A tyrosine on the face of a helix is the landmark of this binding site, which also takes in a strand, a short loop and the end of the chain. The target is a DUF2007 domain-containing protein from Alphaproteobacteria, possibly just one domain of it, and the binder is a nanobody. Every structure and every change in binding described here comes from calculation rather than experiment.

Target sequence: MREILRTNDAVLISYAASLLEDAGIHHAVFDANMSVVEGSLGILPRRLMVEDEKATRAERLLAEAGIGQ

Starting nanobody: QVQLQESGGGLVQPGGSLRLSCAASGRIPSRYLASWFRQAPGKEREFVATANSRIDHTFYADSVQGRFTVSRDNAKNTVYLQMNSLKPEDTAVYYCAIKDLRDVYDDYRYWGQGTQVTVSS

Backbone model:
């Protein structure tokens, strides 16, 4: 899996995930909140992950929405 | 920067409807999310709905899905929240907020002052 978005903004992560879901792109959100509970009070961003084969398509979809670099 | 002003709140009976407006002025970002949040007394602020400045994709909290609709009028720089089938648990101060998608900060930096919605018999 490859990371296509990293942010502390829970709304942005959920919004981007909903875009991928509507496009039929399988995705996962790596939840930094478990990492915070287990060892760190630092800000650990959430990570939106997709299969490597779908990463370019997913990045283009986010870019059309104005998300990403 | 950006100034946001909510309006349209009020008192309504359960099952009723309200439409909230959020008027934006100042230096409005070209790429943004416009989001509605709400906060009831003694509770944490919670996400309600969001719209995108560039595409028609919207996203809702589970508690309002199917009852609320967020929309935009770009000519008026205004975002709306149509609230249908209102329930007492929807009672809260409703805030609009804008996230500049080009900003390096991970926070909503622009907030309105809020409008009260009260759903009671």
């Amino acid at each position: 899996m490859r990371e296509i978005l990293r942010t502390n903004d829970a709304v942005l992560i959920s919004y981007a995930a909903s875009l991928l879901e509507d496009a039929g792109i399988h995705h996962a959100v790596f939840d930094a909140n478990m990492s915070v509970v287990e060892g760190s009070l630092g800000i650990l961003p959430r990570r939106l992950m997709v299969e490597d084969e779908k990463a370019t398509r997913a990045e283009r979809l986010l870019a059309e929405a104005g998300i990403g670099q | 920067q950006v100034q946001l002003q909510e309006s349209g709140g009020g008192l309504v009976q359960p099952g009723g409807s309200l439409r909230l407006s959020c008027a934006a002025s100042g230096r409005i970002p070209s790429r943004y999310l416009a989001s509605w949040f709400r906060q009831a007394p003694g509770k944490e602020r919670e996400f309600v709905a969001t719209a995108n400045s560039r595409i028609d994709h919207t996203f809702y909290a589970d508690s309002v899905q199917g009852r609320f609709t967020v929309s935009r009028d770009n000519a008026k720089n205004t975002v709306y929240l149509q609230m249908n089938s209102l329930k007492p648990e929807d009672t809260a101060v409703y805030y609009c907020a804008i996230k500049d998608l080009r900003d390096v900060y991970d926070d909503y930096r622009y907030w309105g002052q809020g409008t009260q919605v009260t759903v009671s018999s």

Residues are numbered sequentially along each chain, not by an antibody scheme. In the starting model, the nanobody's CDR1 and CDR2 gather around target Tyr15, framework Phe37 and Phe47 cover target Val11, and CDR3 reaches toward target Asp9 and Ile67. All mutations are in the nanobody, and each mutant is made from and compared with the template, the best design so far.

## Mutant 1

What does p.Tyr108Ile do in CDR3?

Result: It is predicted to be very harmful. Tyr108 rests against target Val11, whereas the isoleucine mutant cannot be placed on the target with any confidence. That contact alone hardly explains so large a loss, and the ring may also support the shape of the loop.

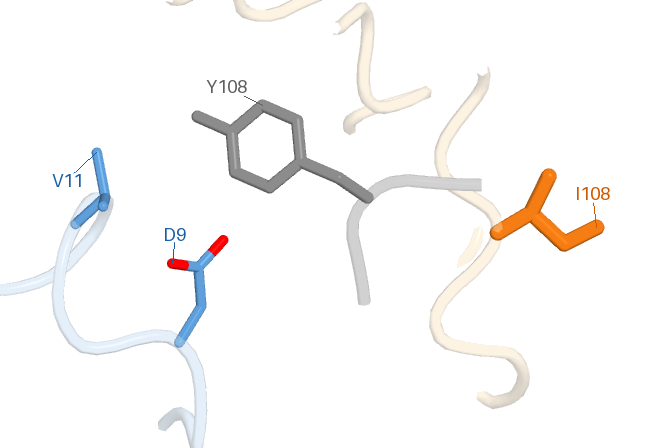
The p.Tyr108Ile mutant is laid onto the earlier pose by target Asp9 and Val11, with the old side chain gray, the new one orange and target residues blue. Here and below, any dashes link polar atoms that lie close in one sampled model; the text goes by what most predictions agree on, which may be fewer bonds.

## Mutant 2

How does CDR2 take p.Asn52Arg + p.Arg54Val?

Result: The pair is predicted to be harmful. Asn52 lies against target Tyr15 and hydrogen-bonds to it and to the Ala65 backbone, while Arg54 bonds to the target's Glu64 backbone and touches Ala65. The mutant binds in a different pose: Arg52 bonds along the helix at target Tyr15 and Ser18 and forms a salt bridge with Asp22, and Val54 has no lasting partner. The new bonds apparently do not repay the loss of the old arrangement.

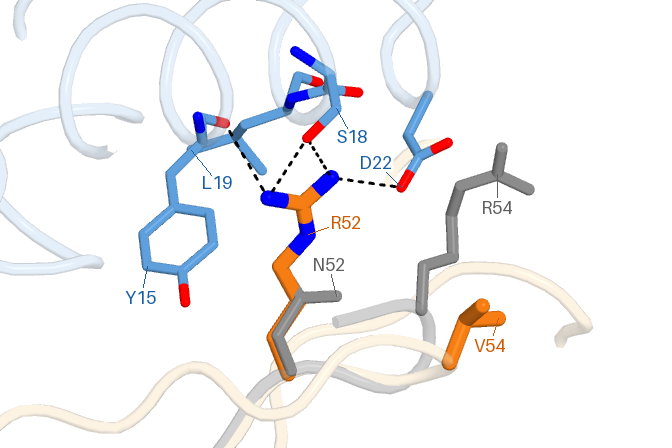
With the old binder laid onto the new pose, p.Asn52Arg + p.Arg54Val appears by target Tyr15, Ser18, Leu19 and Asp22.

## Mutant 3

Does p.Lys99Arg, one positive side chain for another in CDR3, matter?

Result: The swap is predicted to be helpful and enters the template. Arginine keeps lysine's salt bridge to target Asp9 but not its close packing with Asp9 and Leu12. Nearby, nanobody Leu101 gains a backbone hydrogen bond with target Gly68, Val104 meets target Leu5 and Arg31 meets target Gln69. Nanobody Asp106 lets go of target Thr7, and Ile55 of target Leu19. The benefit may come from CDR3 settling differently.

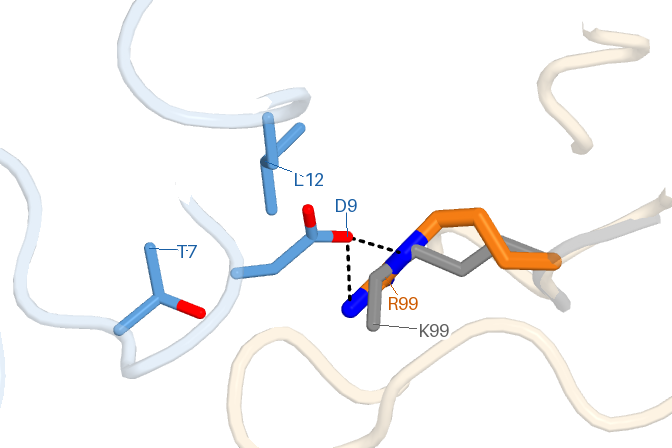
The p.Lys99Arg site is shown with target Thr7, Asp9 and Leu12.

## Mutant 4

What follows from p.Leu33Phe + p.Thr50Ile, in CDR1 and CDR2?

Result: Together they are predicted to be harmful. Both original residues lean on target Tyr15. In a shifted pose, Phe33 lies instead among target Leu19, Leu61, Glu64 and Ala65, Ile50 only grazes target Glu64, and framework Phe37 leaves target Val11. There may be too little room for this extra bulk beside the tyrosine.

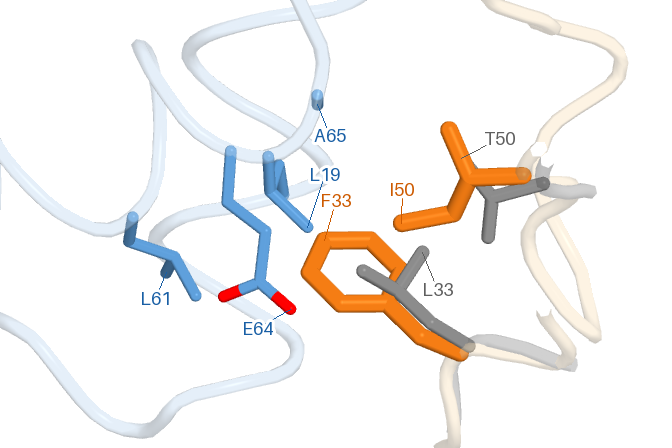
With the old binder laid onto the new pose, p.Leu33Phe + p.Thr50Ile appears by target Leu19, Leu61, Glu64 and Ala65.

## Mutant 5

How does CDR3 fare with p.Val104Phe + p.Tyr105Phe?

Result: The prediction is that this pair is harmful. Val104 nestles among target Leu5, Leu12 and Ile67, with its backbone bonded to Thr7, and Tyr105 lies against target Arg6. Neither phenylalanine holds a steady contact. Nanobody Asp106 returns to target Thr7, but Leu101 loses its bond to target Gly68. Plausibly a ring is too large for the hydrophobic spot that valine fills.

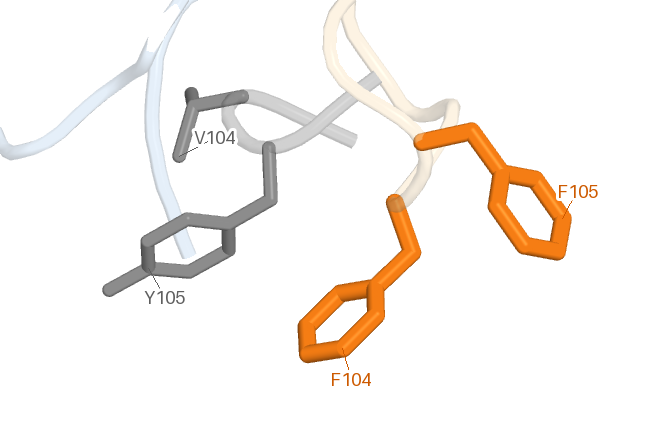
For p.Val104Phe + p.Tyr105Phe, the old binder is laid onto the new pose, with no target residue near enough to draw.

## Mutant 6

What comes of p.Ile55Leu + p.Arg99Lys, in CDR2 and CDR3?

Result: This combination is predicted to be harmful. Leu55 keeps isoleucine's contact with target Ala65 and adds Glu64, while neighboring Arg54 slips off target Ala65. Lys99 retains the salt bridge and again nestles against target Asp9 and Leu12. Undoing the earlier gain at position 99 could account for the loss, so leucine cannot be judged separately.

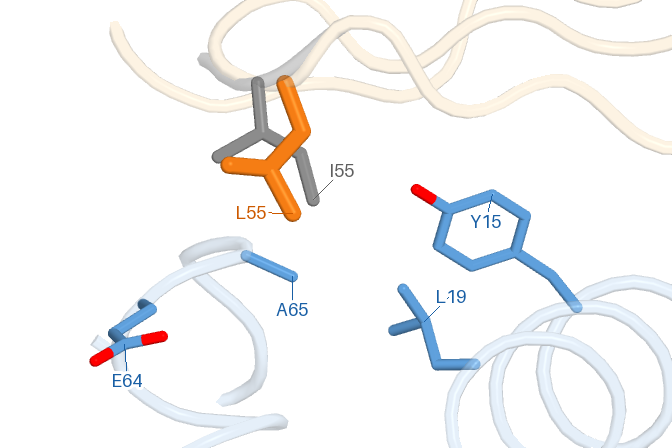
The p.Ile55Leu site is shown with target Tyr15, Leu19, Glu64 and Ala65.

## Mutant 7

What if the pairing is p.Ser53Asn + p.Arg99Lys?

Result: It is predicted to be harmless, with no clear gain, and the template stays. CDR2 position 53 has no steady hold on the target as either residue, and Lys99 again pairs with target Asp9. Nanobody Leu101 loses its bond to target Gly68, while Asp106 bonds to target Thr7 and His57 to the target's Leu19 backbone. These exchanges may balance, so lysine does not always bring a net loss.

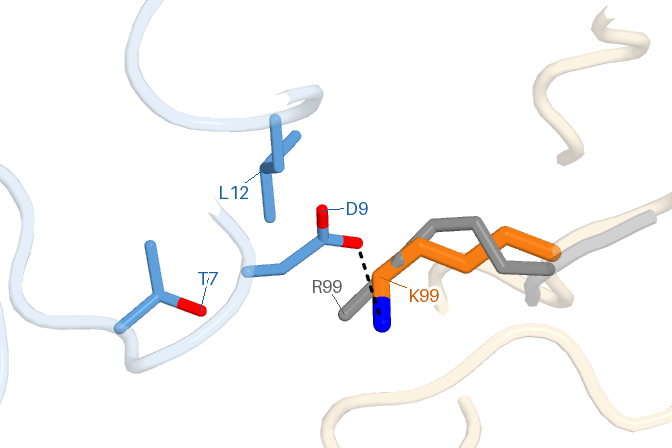
The p.Arg99Lys site is shown with target Thr7, Asp9 and Leu12.

## Mutant 8

And what of p.Ala34Ser + p.Arg99Lys?

Result: Here the mutations are predicted to be harmful. CDR1 position 34 makes no stable target contact before or after. Lys99 keeps the bridge to target Asp9, but nanobody Leu101 parts from target Gly68 and Val104 from target Leu5, while Asp106 regains target Thr7. This largely reverses the rearrangement that came with arginine, though serine may also contribute.

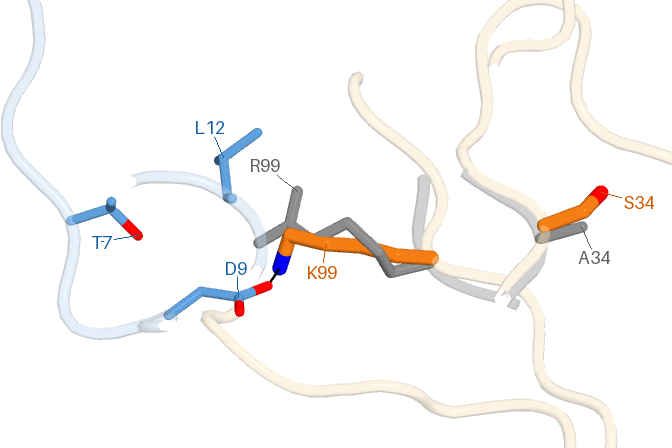
The p.Ala34Ser + p.Arg99Lys mutant is shown with target Thr7, Asp9 and Leu12.

## Mutant 9

What happens when p.Asp107Thr + p.Arg109Tyr removes opposite charges from CDR3?

Result: The pair is predicted to be helpful, and both mutations join the template. Asp107 holds a negative charge close to target Asp9, whereas neutral Thr107 fits against target Asn8 and Asp9. Arg109 has no steady partner, but Tyr109 touches and hydrogen-bonds to target Asp9. Relief of repulsion and the new bond are both plausible causes. Nanobody Tyr108 leaves target Val11, so that contact appears dispensable.

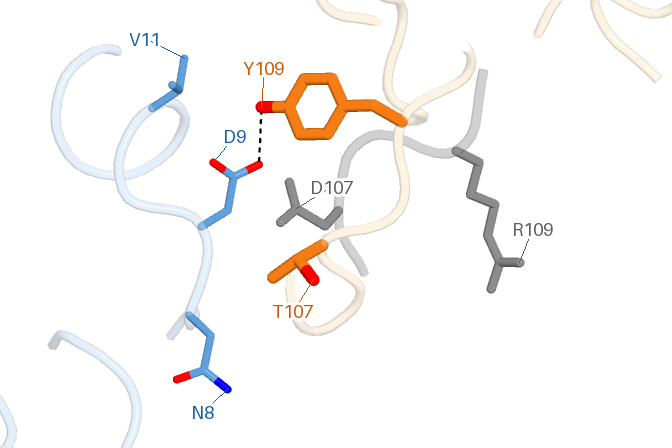
The p.Asp107Thr + p.Arg109Tyr sites are shown with target Asn8, Asp9 and Val11.

## Mutant 10

How does p.Leu33Val + p.Arg54His, in CDR1 and CDR2, compare?

Result: These mutations are predicted to be harmful. The shorter Val33 still reaches target Tyr15, but His54 merely brushes target Glu64, where arginine lies against Ala65. Nanobody Asn52 also stops nestling against the tyrosine. Either mutation could be loosening the fit around that ring.

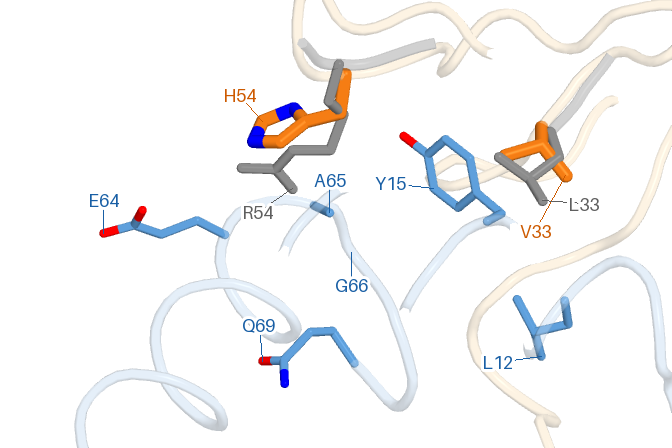
The p.Leu33Val + p.Arg54His sites are shown with target Leu12, Tyr15, Glu64, Ala65, Gly66 and Gln69.

## Mutant 11

What is the effect of p.Tyr105Met + p.Tyr109Glu in CDR3?

Result: Replacing both tyrosines is predicted to be harmless, and the template is unchanged. Met105 only skims target Arg6 and its surroundings, and Glu109 gives up the bond to target Asp9. Nanobody Thr107 also leaves Asp9, while Tyr108 returns to target Val11. The Tyr109 bond thus looks optional, which hints that removing Asp107 matters more in mutant 9.

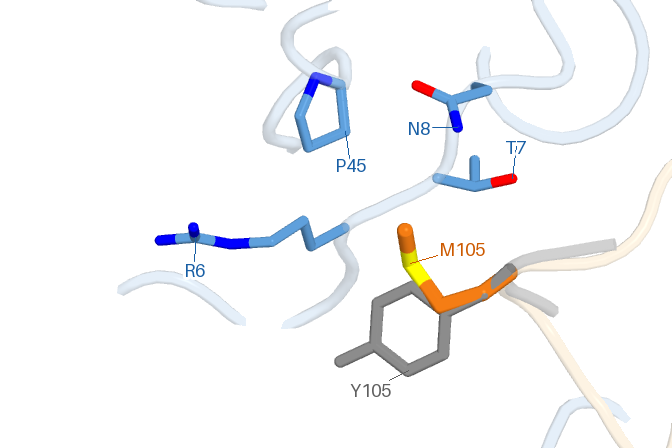
The p.Tyr105Met site is shown with target Arg6, Thr7, Asn8 and Pro45.

## Mutant 12

Where does p.Ile55Asn + p.Arg102His, in CDR2 and CDR3, lead?

Result: The pair is predicted to be neutral and is not kept. Asn55 trades isoleucine's nonpolar contact with target Ala65 for a hydrogen bond to Tyr15, perhaps an even exchange. His102, like arginine, just skirts target Gly68 and Gln69.

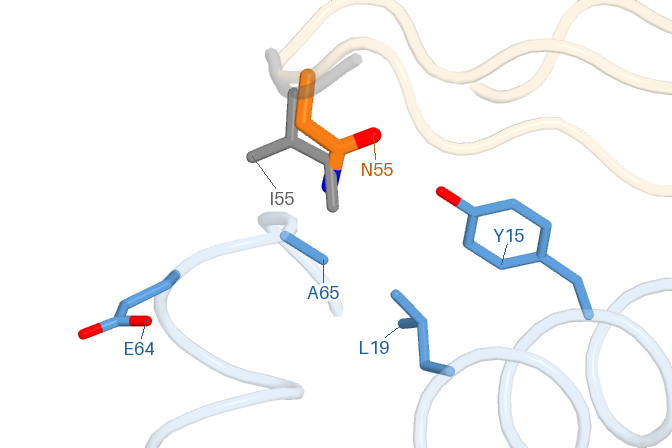
The p.Ile55Asn site is shown with target Tyr15, Leu19, Glu64 and Ala65.

## Mutant 13

What does p.Asn52Ala do by itself in CDR2?

Result: This mutation is predicted to be severely harmful. Alanine cannot make asparagine's hydrogen bonds to target Tyr15 and the Ala65 backbone. The nanobody adopts another pose, with Ala52 hardly reaching target Leu19. The small amide seems to anchor the binder by linking two target helices.

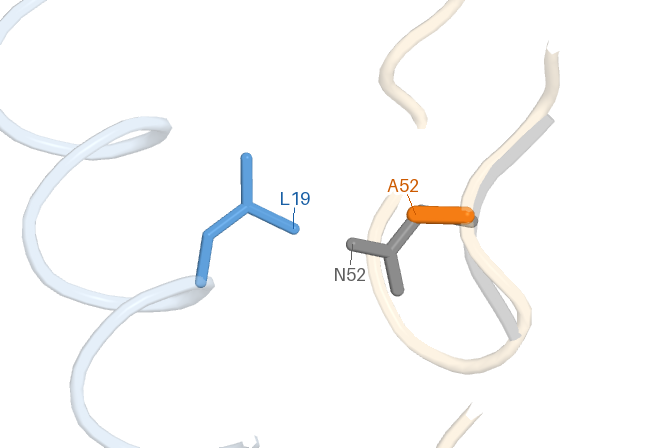
With the old binder laid onto the new pose, p.Asn52Ala appears by target Leu19.

## Mutant 14

How does p.Phe59Leu + p.Asp100Glu, in CDR2 and CDR3, turn out?

Result: The combination is predicted to be helpful and becomes the template. Leu59 keeps phenylalanine's contacts with target Ser14 and Tyr15 but not Ser18. Position 100 has no steady target partner as either acid, and nanobody Arg54 eases off target Ala65. The contacts do not explain the gain, and neither mutation can be credited alone.

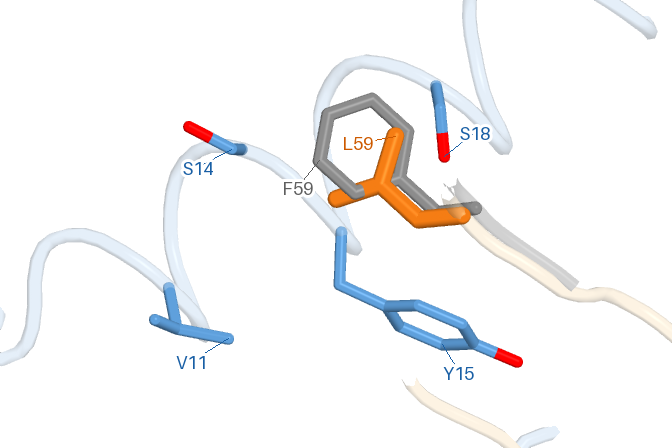
The p.Phe59Leu site is shown with target Val11, Ser14, Tyr15 and Ser18.

## Mutant 15

What does p.Arg102Thr change in CDR3?

Result: It is predicted to be harmless but no improvement, so arginine stays. Both side chains only graze target Gly68 and Gln69. As the histidine mutant also suggests, length and charge seem to count for little at this edge.

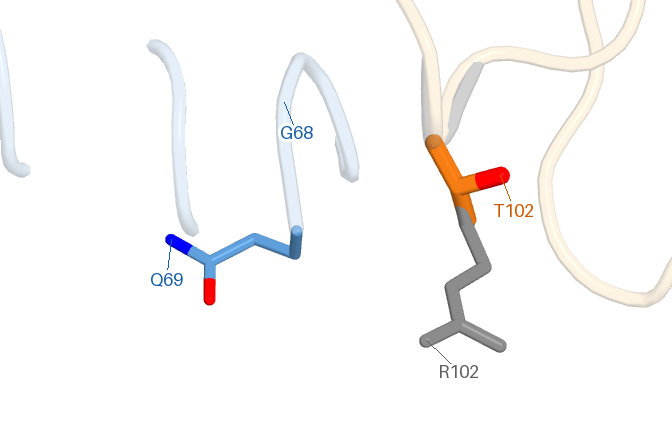
The p.Arg102Thr site is shown with target Gly68 and Gln69.

## Mutant 16

What about methionine in both CDR2 and CDR3, p.Asn52Met + p.Arg99Met?

Result: This pair is predicted to be strongly harmful. Met52 touches target Tyr15, Ala65 and Ile67 without asparagine's hydrogen bonds, and Met99 touches target Asp9 and Leu12 without a salt bridge. Nanobody Leu101 also leaves target Gly66 and Ile67. Nonpolar contact appears a poor substitute for these polar links, though their separate shares are unknown.

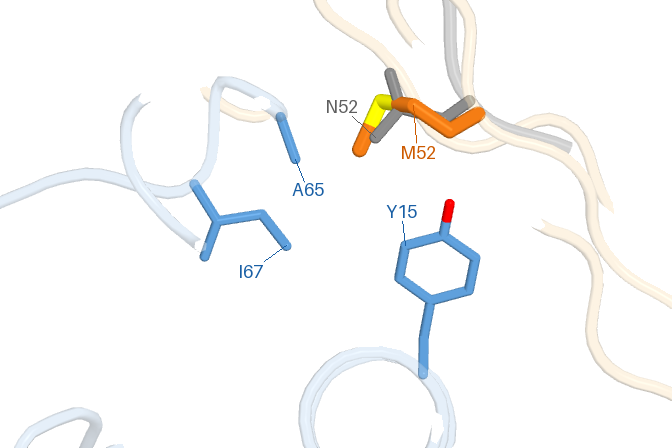
The p.Asn52Met site is shown with target Tyr15, Ala65 and Ile67.

## Mutant 17

Does p.Arg54Lys make a difference in CDR2?

Result: The exchange is predicted to be neutral and is not carried forward. In this template Arg54 only brushes target Glu64, Ala65 and Gly66, while lysine settles against Gly66. Either long, positive side chain seems acceptable here.

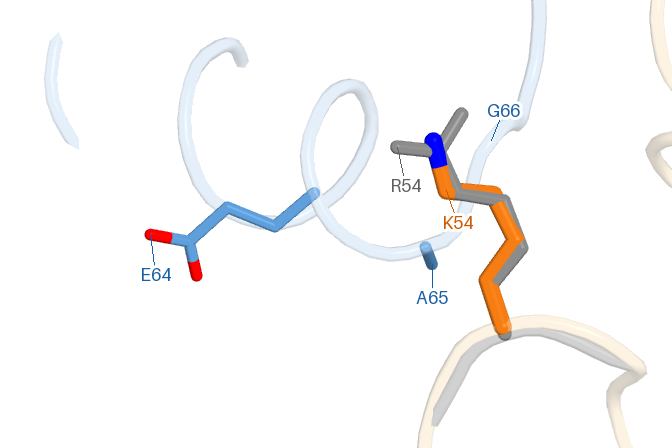
The p.Arg54Lys site is shown with target Glu64, Ala65 and Gly66.

## Mutant 18

What happens when p.Tyr105Gly removes a CDR3 side chain altogether?

Result: The removal is predicted to be harmless, and the template stands. The contact with target Arg6 disappears at no evident cost. This points to Val104 as the more sensitive position in mutant 5, although it is never mutated alone.

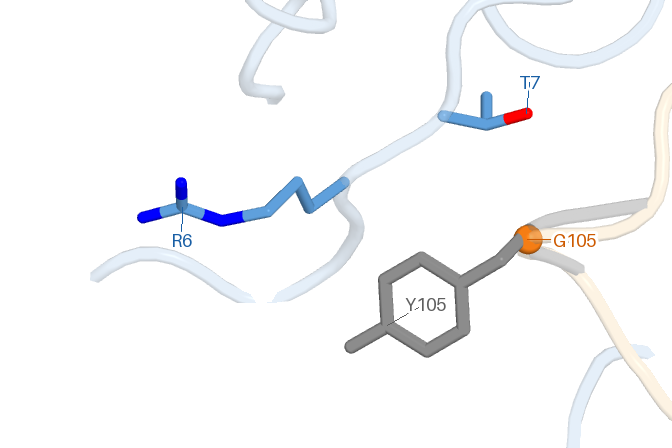
The p.Tyr105Gly site is shown with target Arg6 and Thr7.

## Mutant 19

How do the added charges of p.Ser35Glu + p.Ile55Arg, in CDR1 and CDR2, fare?

Result: They are predicted to be harmful. Glu35, like serine, scarcely meets target Val11, and Arg55 adds target Glu64 to the Ala65 contact. Nanobody Asn52 loses its hydrogen bond to target Tyr15, and Leu33 leaves target Leu12. Disturbing the asparagine is a plausible cause, but either mutation could be responsible.

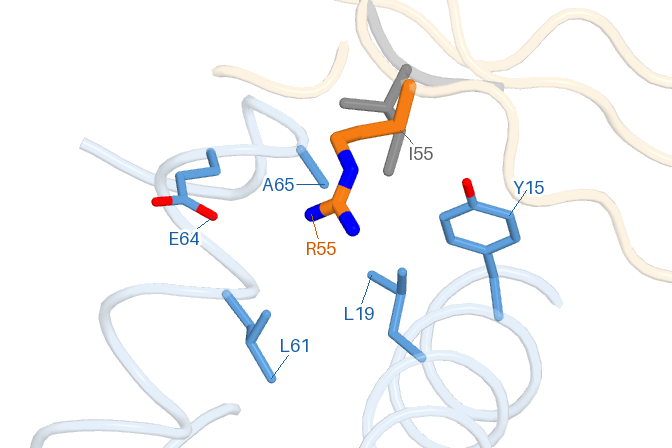
The p.Ile55Arg site is shown with target Tyr15, Leu19, Leu61, Glu64 and Ala65.

## The design and its site

The best design is mutant 14, carrying p.Phe59Leu + p.Lys99Arg + p.Asp100Glu + p.Asp107Thr + p.Arg109Tyr. It is predicted to bind far better than the starting nanobody, with a confidently modelled interface.

Final nanobody: QVQLQESGGGLVQPGGSLRLSCAASGRIPSRYLASWFRQAPGKEREFVATANSRIDHTLYADSVQGRFTVSRDNAKNTVYLQMNSLKPEDTAVYYCAIRELRDVYDTYYYWGQGTQVTVSS

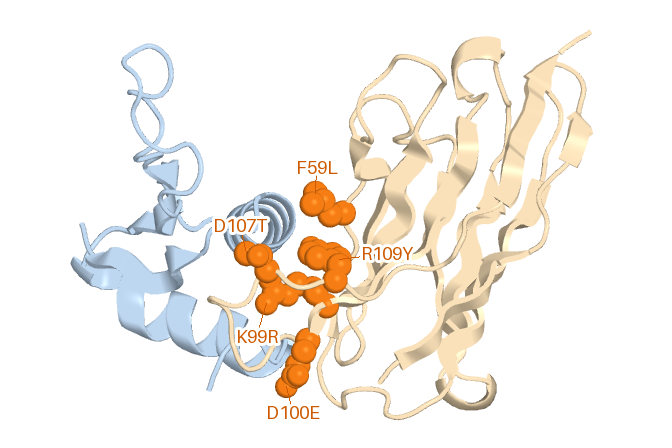
The whole final complex is shown with the target pale blue, the binder pale orange and side chains that differ from the start as orange spheres.

Around target Tyr15, the predictions favor the hydrogen-bonding amide of nanobody Asn52, with modestly sized Leu33, Thr50 and Leu59 nearby. His57, bonded to target Ser18 and Asp22, and Phe37 and Phe47, over target Val11, also carry the modelled interface but are untested. At target Asp9, they favor a positive residue at nanobody position 99, preferably arginine, and a neutral one at 107. The target's hydrophobic patch around Ile67 appears to suit the aliphatic Leu101 and Val104.

Nanobody positions 102 and 105 look tolerant, and 109 may be too. The predictions argue against replacing Asn52 or putting isoleucine in place of Tyr108. Less firmly, since the evidence comes from paired mutations, they discourage extra bulk at 33, 50 and 104, added charges at 35 and 55, and an acid at 107 beside target Asp9.